# Substitutions in an antibody Fv against an ArsR family regulator

The target is an archaeal ArsR family transcriptional regulator.

Target sequence: MSLSIVEVLEKNGPMTDIDLLKELKSNLGEVSFRELNRELMKLELAGILRVSRLTKGKRHVELIGIR

Starting Fv, numbered sequentially along each chain: VH: QVQLVQSGAEVKKPGSSVKVSCKASGGSLLRKIIGWVRQAPGQGLEWVGSVLALVDMINYARKFQGRVTITADKSSNIAYMELTSLRFEDTAVYYCARLILYVYRRGGRTSHGEMDVWGQGTTVTVSS VL: QSALTQPPSASGSPGQSVTISCTGTYNDNFGNKGVSWYQQHAGKVPKLMIFEDSKRPSGVPDRFSGSKSGNTASLTVSGLQAEDEADYYCSSPGYSFMGEVFGGGTKLTVL

The predicted pose of the binder on its target:
């Protein structure tokens, strides 16, 4: 799943976690929000992406790269 | 400077397995992508797969899916490529190489994996 | 079967220019992604000559130039020298984050 998250973000640019989940479901089939959050946390702790909070409980996800 | 040093040449029988190592010196593999590329005699370059040790992220070429296993050992700074069920057509030189990525910022520049540092290659010969 | 198509051979005389093409099977094979070019002398490891379509690593002579337009990338070698005789490969990540696709290679002969 981590590879698919990065590939979706490379293709589409920054996006909300909700829209990211929709894209992952269309590419991989069933993906839960819990699974997505676990992978996002892993990738954020590794410094590969940033998750920031938007209003109304939405979250913004963007790649910050590997250097 | 980072250097990639690979394990020595191997002669294998059909149906067996081979595991090639790629050790980095002069820098850590942790935040680098290591790609594996092979070249059969008289043939072109062919991507096999890649690994990012930091998060154990791995991508395999579809052709090798199910026969190849790529790993990285963070503590020893060594990446590995194992190819199973060897066939005569797997005879090739196998290279490891470092892929470079950009930070994806303002204006949407896409990161990509140019291979700037290459190992010396490991010759694998499949012969009966 | 490569998604990137190169001519199998190219040739030129010393001092001339030669252009090697690299064409994607789909219009978006390159997308926003950069194209790289590698030089390989017989029995040697590949060497990066061009990255991000047109950039040269330190130590690569400026007679090597790259460009990309639409679905075709080009490597031009000007002021051709005997040592430029080698195989040349284009590559792109394709749609994959950590993947690479190589062209079939072009054997450049210096006459």

All structures and outcomes here are computed predictions, untested by experiment.

## Heavy-chain L52N+I58L+L101S

Is binding better after this step, or not? Not: it is predicted to be far worse, with no reliable pose. Heavy-chain L52 and L101 originally rest against target I66, while heavy-chain I58 grazes target L3. The polar replacements probably cover that isoleucine poorly. The starting design remains the current lead.

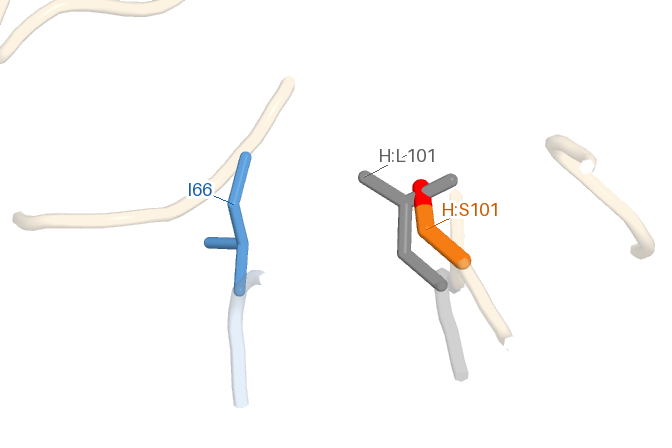
Heavy-chain L101S, overlaid on the earlier pose beside target I66, with the old side chain gray, the new orange and the target blue. These views use one predicted model apiece and draw its polar contacts as dashes; the text goes by what most predictions agree on, which may be fewer bonds.

## Heavy-chain V55I+M57N+V103G

Could these substitutions boost affinity? No, they likely reduce it greatly. In the current lead, heavy-chain V55 meets target K42, L43 and I48, heavy-chain M57 covers target S2 and L3, and heavy-chain V103 skims target I64 and G65. The variant cannot be placed reliably; asparagine may sacrifice nonpolar contact, and glycine may loosen CDR-H3.

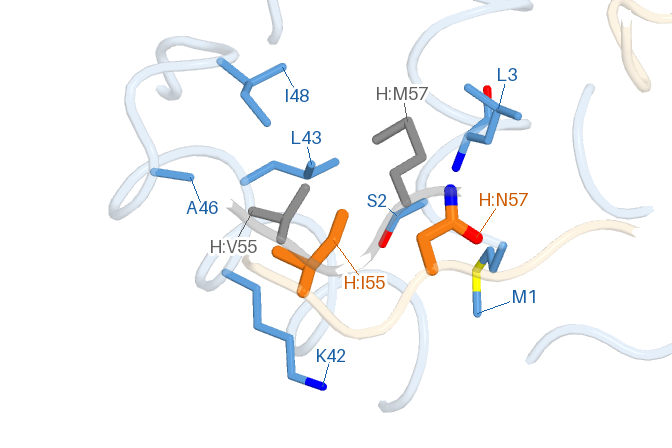
Heavy-chain V55I+M57N with target S2, L3, K42, L43 and I48.

## Heavy-chain L54S + light-chain F97L

Suppose this pair is introduced. What happens to binding? It probably weakens, and the pose becomes uncertain. Heavy-chain L54 originally touches target A46, while light-chain F97 spreads over target L3, V6, E7, E10 and I66. Smaller side chains plausibly leave these surfaces underfilled.

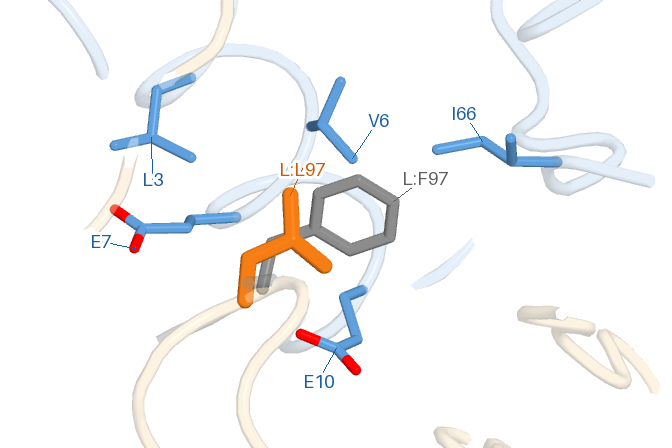
Light-chain F97L with target L3, V6, E7, E10 and I66.

## Heavy-chain V55D + light-chain F97R

Good or bad for binding? Very bad, by prediction, and no dependable pose emerges. Both substitutions put charges where hydrophobic side chains meet the target. Stripping water from those charges may cost more than pairing with target K42 or E7 could repay.

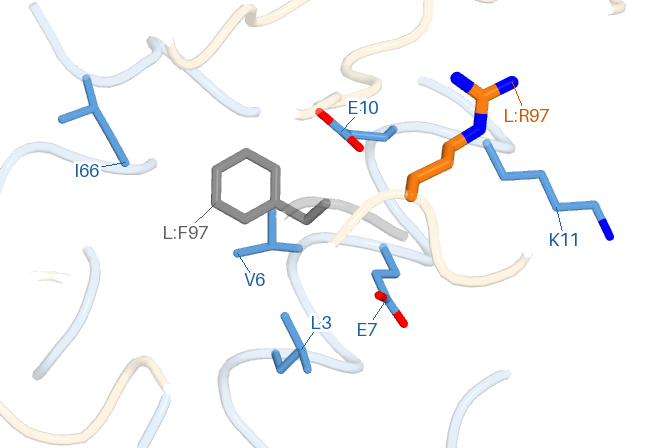
Light-chain F97R, overlaid on the earlier pose near target L3, V6, E7 and E10.

## Heavy-chain L52W+M57L

Does binding improve with this pair? No, it is expected to be far worse. Tryptophan may be too bulky for the leucine's place against target I66, while heavy-chain M57L adds branching beside target S2 and L3. Without a trustworthy pose, crowding remains a guess.

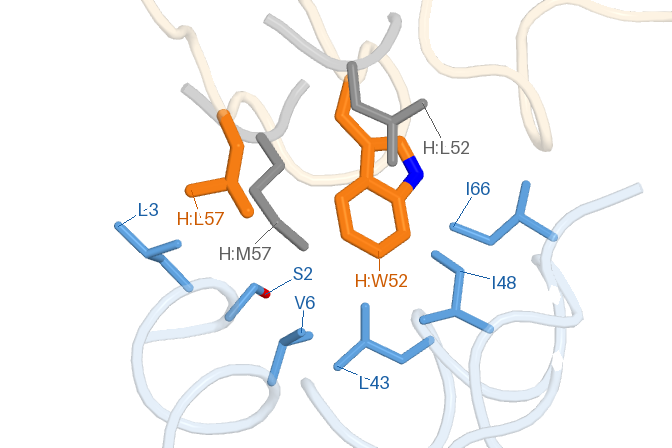
Heavy-chain L52W+M57L with target S2, L3, I48 and I66.

## Heavy-chain L52F+V103R + light-chain F97Q

Could this step strengthen binding? No, it likely weakens it sharply, leaving the pose unresolved. Glutamine removes the ring lying over target L3 and V6, and the larger heavy-chain residues may crowd target I64 through I66.

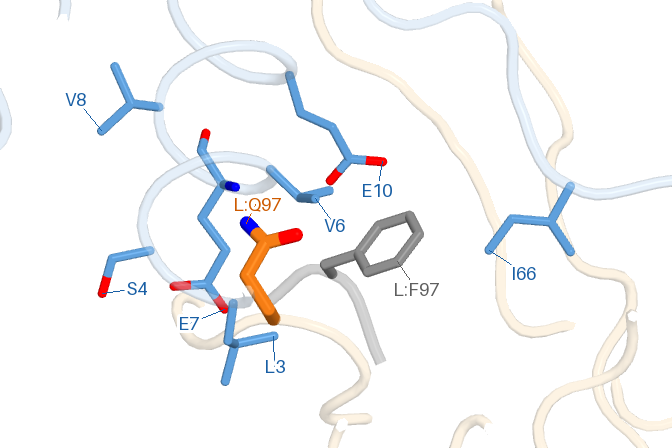
Light-chain F97Q, overlaid on the earlier pose near target L3, V6, E7 and E10.

## Heavy-chain R31Y+V55E+L101F

Suppose these three are made together. How does binding respond? It probably falls steeply. The new contacts are uncertain, but the step removes the arginine that hydrogen-bonds to the target A46 backbone. It also brings charge toward target L43 and I48, and bulk toward target I66. Any of these could hurt.

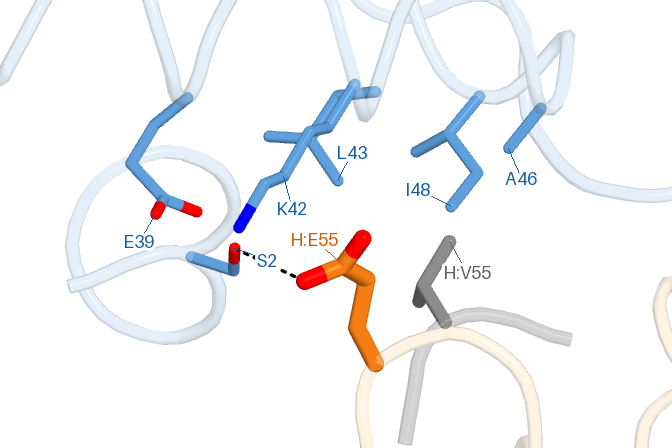
Heavy-chain V55E with target K42, L43, A46 and I48.

## Heavy-chain I100L+Y104R+S111Y

Good or bad for binding? Neither: the prediction is about level, so the starting design stays. Heavy-chain L100 and Y111 turn glancing contacts into packing against target R67 and E10, respectively. However, heavy-chain R104, replacing a tyrosine that brushes target L63 and I64, sits near the like charge of target R67. Hydrogen bonds to target A46 and E7 disappear as one forms to I66, so gains and losses may cancel.

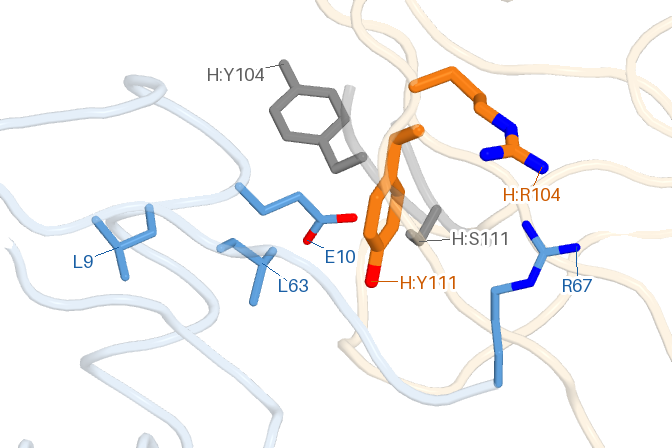
Heavy-chain Y104R+S111Y with target L9, E10, L63 and R67.

## Heavy-chain L52M+L54Y+M57E

Is binding better after these CDR-H2 substitutions? No, it is modelled as far worse, with no convincing pose. Glutamate probably suits target L3 less well than methionine does, and the other two may disturb the leucines' fit against target I66 and A46.

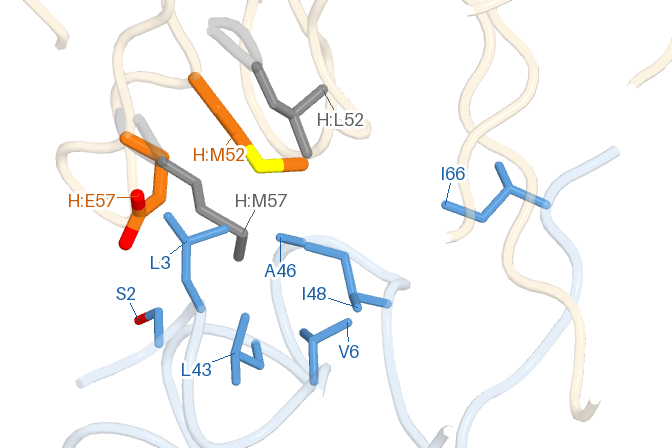
Heavy-chain L52M+M57E with target S2, L3, I48 and I66.

## Heavy-chain M57L + light-chain Y95F+S96E

Could this combination raise affinity? No, it likely stays level, and nothing is carried forward. Heavy-chain L57 keeps the contacts with target S2 and L3, hinting that heavy-chain L52W is the greater problem in their earlier pairing. Both light-chain positions begin at the fringe near target E7. Afterward, light-chain F95 only grazes target E10, and light-chain E96 has no lasting partner.

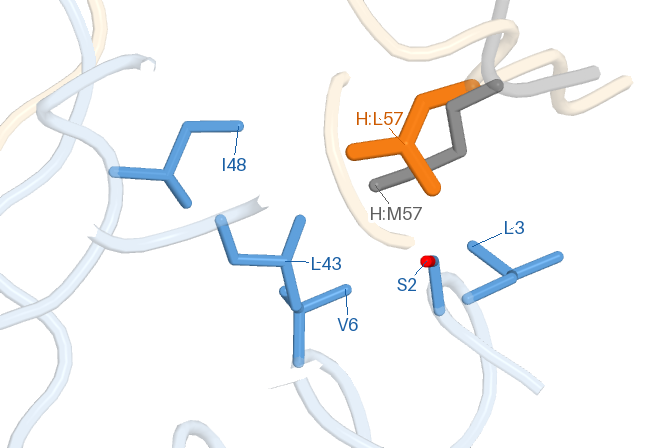
Heavy-chain M57L with target S2, L3 and V6.

## Heavy-chain R105Y + light-chain F30L

Suppose both are introduced. What happens to binding? It likely improves, and this variant becomes the current lead. Heavy-chain R105 has no stable contact, whereas the tyrosine lies against target P14, E62 and L63 and hydrogen-bonds to the L63 backbone. Light-chain position 30 makes no lasting contact either way, so the tyrosine is the likelier contributor, though it is not tested alone.

Elsewhere, heavy-chain I33 and L52 gain packing against target I66 and I48, respectively. Heavy-chain K32 bonds to the target R67 backbone, while heavy-chain R31 releases target A46.

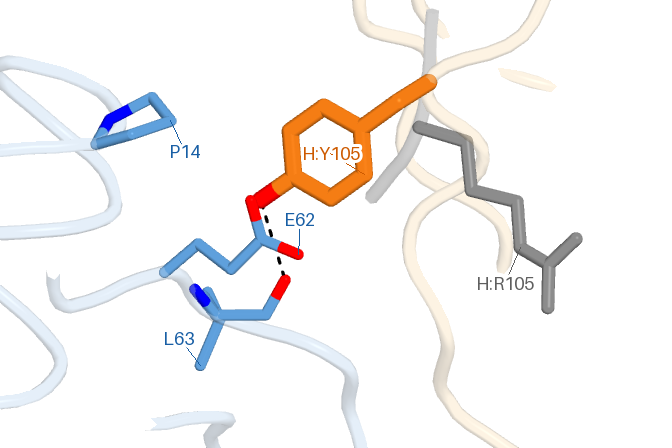
Heavy-chain R105Y with target P14, E62 and L63.

## Heavy-chain N59M+Y105H+R109S

Good or bad for binding? Bad, the prediction says. Heavy-chain M59 still meets target L3. The smaller heavy-chain H105 keeps the hydrogen bond to target L63 but loses packing there. Heavy-chain S109 gives up the arginine's packing and hydrogen bond at target E10, merely brushing target G13 and P14. Thinner CDR-H3 contact may explain the decline.

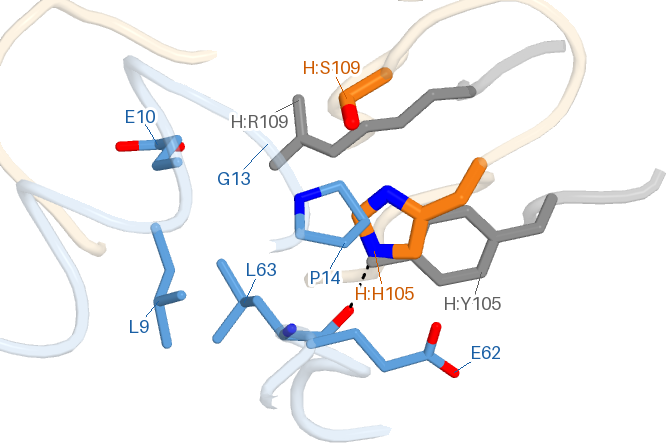
Heavy-chain Y105H+R109S with target E10, G13, P14, E62 and L63.

## Heavy-chain L101I+Y104T+E114Y

Is binding better after this step, or not? Far better, by prediction, making this the current lead. The contacts do not explain the gain. Heavy-chain I101 keeps the leucine's backbone hydrogen bond with target I66, heavy-chain T104 loses a faint touch on target R67, and heavy-chain position 114 has no steady partner before or after. Isoleucine and threonine are beta-branched and favor extended backbones, so they might steady CDR-H3 alongside the target.

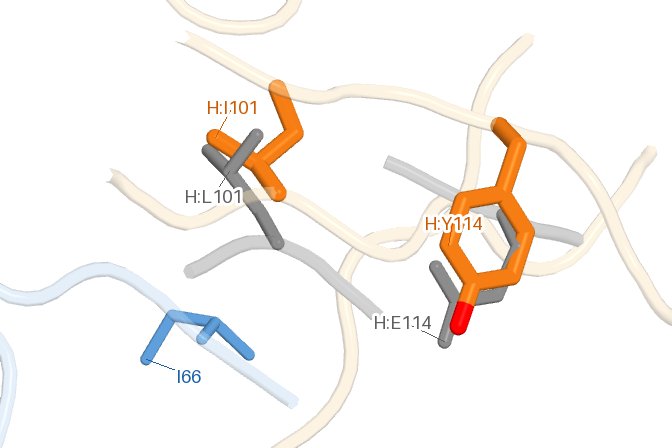
Heavy-chain L101I+E114Y with target I66.

## Heavy-chain L52V+N59R+R109S

Could these substitutions tighten binding? No, they likely loosen it. The shorter heavy-chain V52 keeps target I66 but loses I48. Heavy-chain R59 trades packing against target L3 and a hydrogen bond to target E7 for a salt bridge with that glutamate. Heavy-chain S109 loses the bond to the target E10 backbone and contact with target G13. The salt bridge apparently cannot compensate.

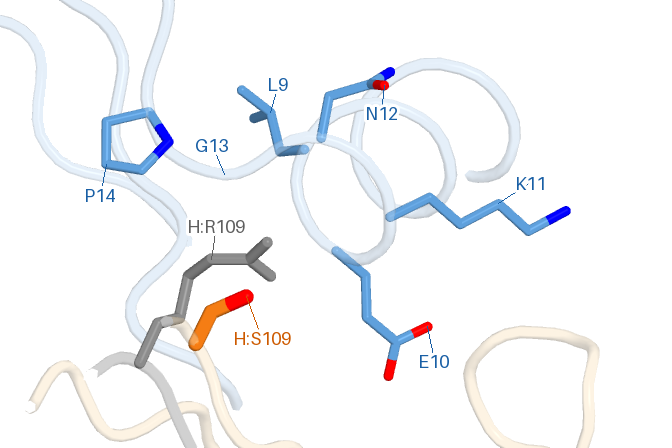
Heavy-chain R109S with target L9 through P14.

## Heavy-chain K32G + light-chain S96P+F97Q

Suppose the current lead takes these substitutions. What follows? Binding probably weakens greatly, and no reliable pose remains. The step removes the lysine bonded to the target R67 backbone and the ring covering target L3, V6, E7 and L63. Proline, replacing a serine that skims target E7, may also distort CDR-L3.

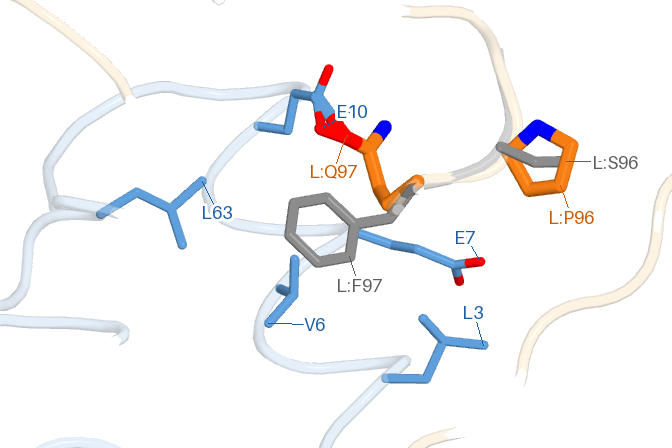
Light-chain S96P+F97Q with target L3, V6, E7, E10 and L63.

## Heavy-chain Y102E+V103A + light-chain S96Q

Good or bad for binding? Very bad, as computed. Heavy-chain E102 keeps contact with target R67 and adds a salt bridge. Heavy-chain A103 retains packing against target L63 and a backbone bond with target I64, and light-chain Q96 still grazes target E7. Despite gains at target E10 and K11, heavy-chain L52 loses target I48, and heavy-chain N59 loses target L3 and E7. Those losses and the smaller side chains may matter, but the contacts do not clearly explain so large a drop.

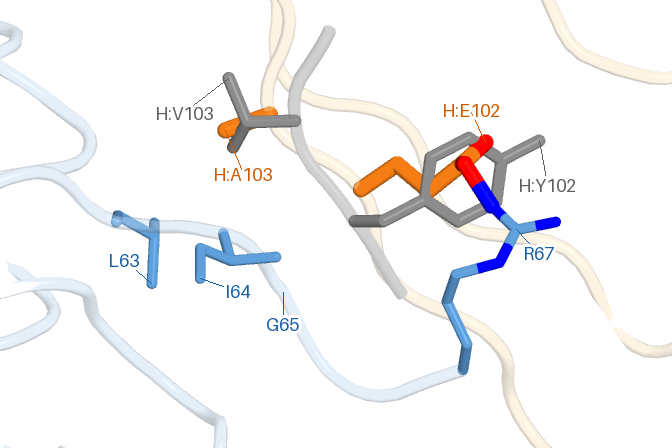
Heavy-chain Y102E+V103A with target L63, I64, G65 and R67.

## What this target wants from a binder

The best design carries heavy-chain L101I+Y104T+R105Y+E114Y and light-chain F30L, and is predicted to bind far better than the start.

Its sequence: VH: QVQLVQSGAEVKKPGSSVKVSCKASGGSLLRKIIGWVRQAPGQGLEWVGSVLALVDMINYARKFQGRVTITADKSSNIAYMELTSLRFEDTAVYYCARLIIYVTYRGGRTSHGYMDVWGQGTTVTVSS VL: QSALTQPPSASGSPGQSVTISCTGTYNDNLGNKGVSWYQQHAGKVPKLMIFEDSKRPSGVPDRFSGSKSGNTASLTVSGLQAEDEADYYCSSPGYSFMGEVFGGGTKLTVL

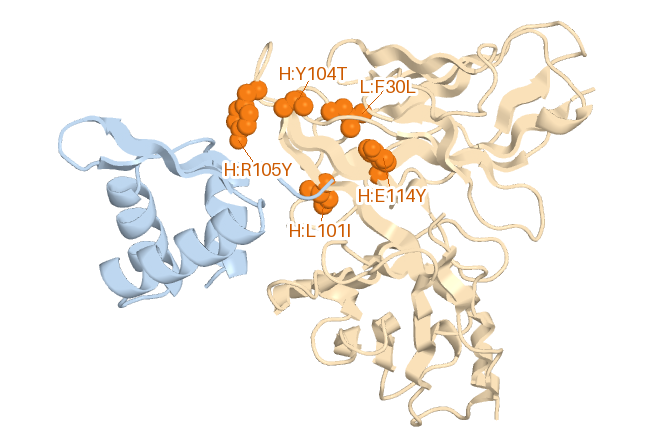
The whole final complex, with the target pale blue, the binder pale orange and the substituted side chains as orange spheres.

The predictions favor hydrophobic cover for target L3, V6, A46, I48 and I66. This comes from aliphatic heavy-chain I33, L52, L54 and V55, methionine or leucine at heavy-chain 57, and the ring of light-chain F97. Beside them, heavy-chain N59 hydrogen-bonds to target E7.

They also favor a CDR-H3 whose backbone pairs with target I66 and I64 through heavy-chain I101 and V103. Around that pairing, heavy-chain Y102 rests against target R67, heavy-chain Y105 reaches target P14, E62 and L63, and heavy-chain R109 bonds to the target E10 backbone.

They disfavor putting polar, charged or much larger residues into the hydrophobic patch, or trading packing for salt bridges. Every step that replaces heavy-chain L52, L54 or V55, or light-chain F97, lowers predicted binding, although each comes with other substitutions that may share the blame.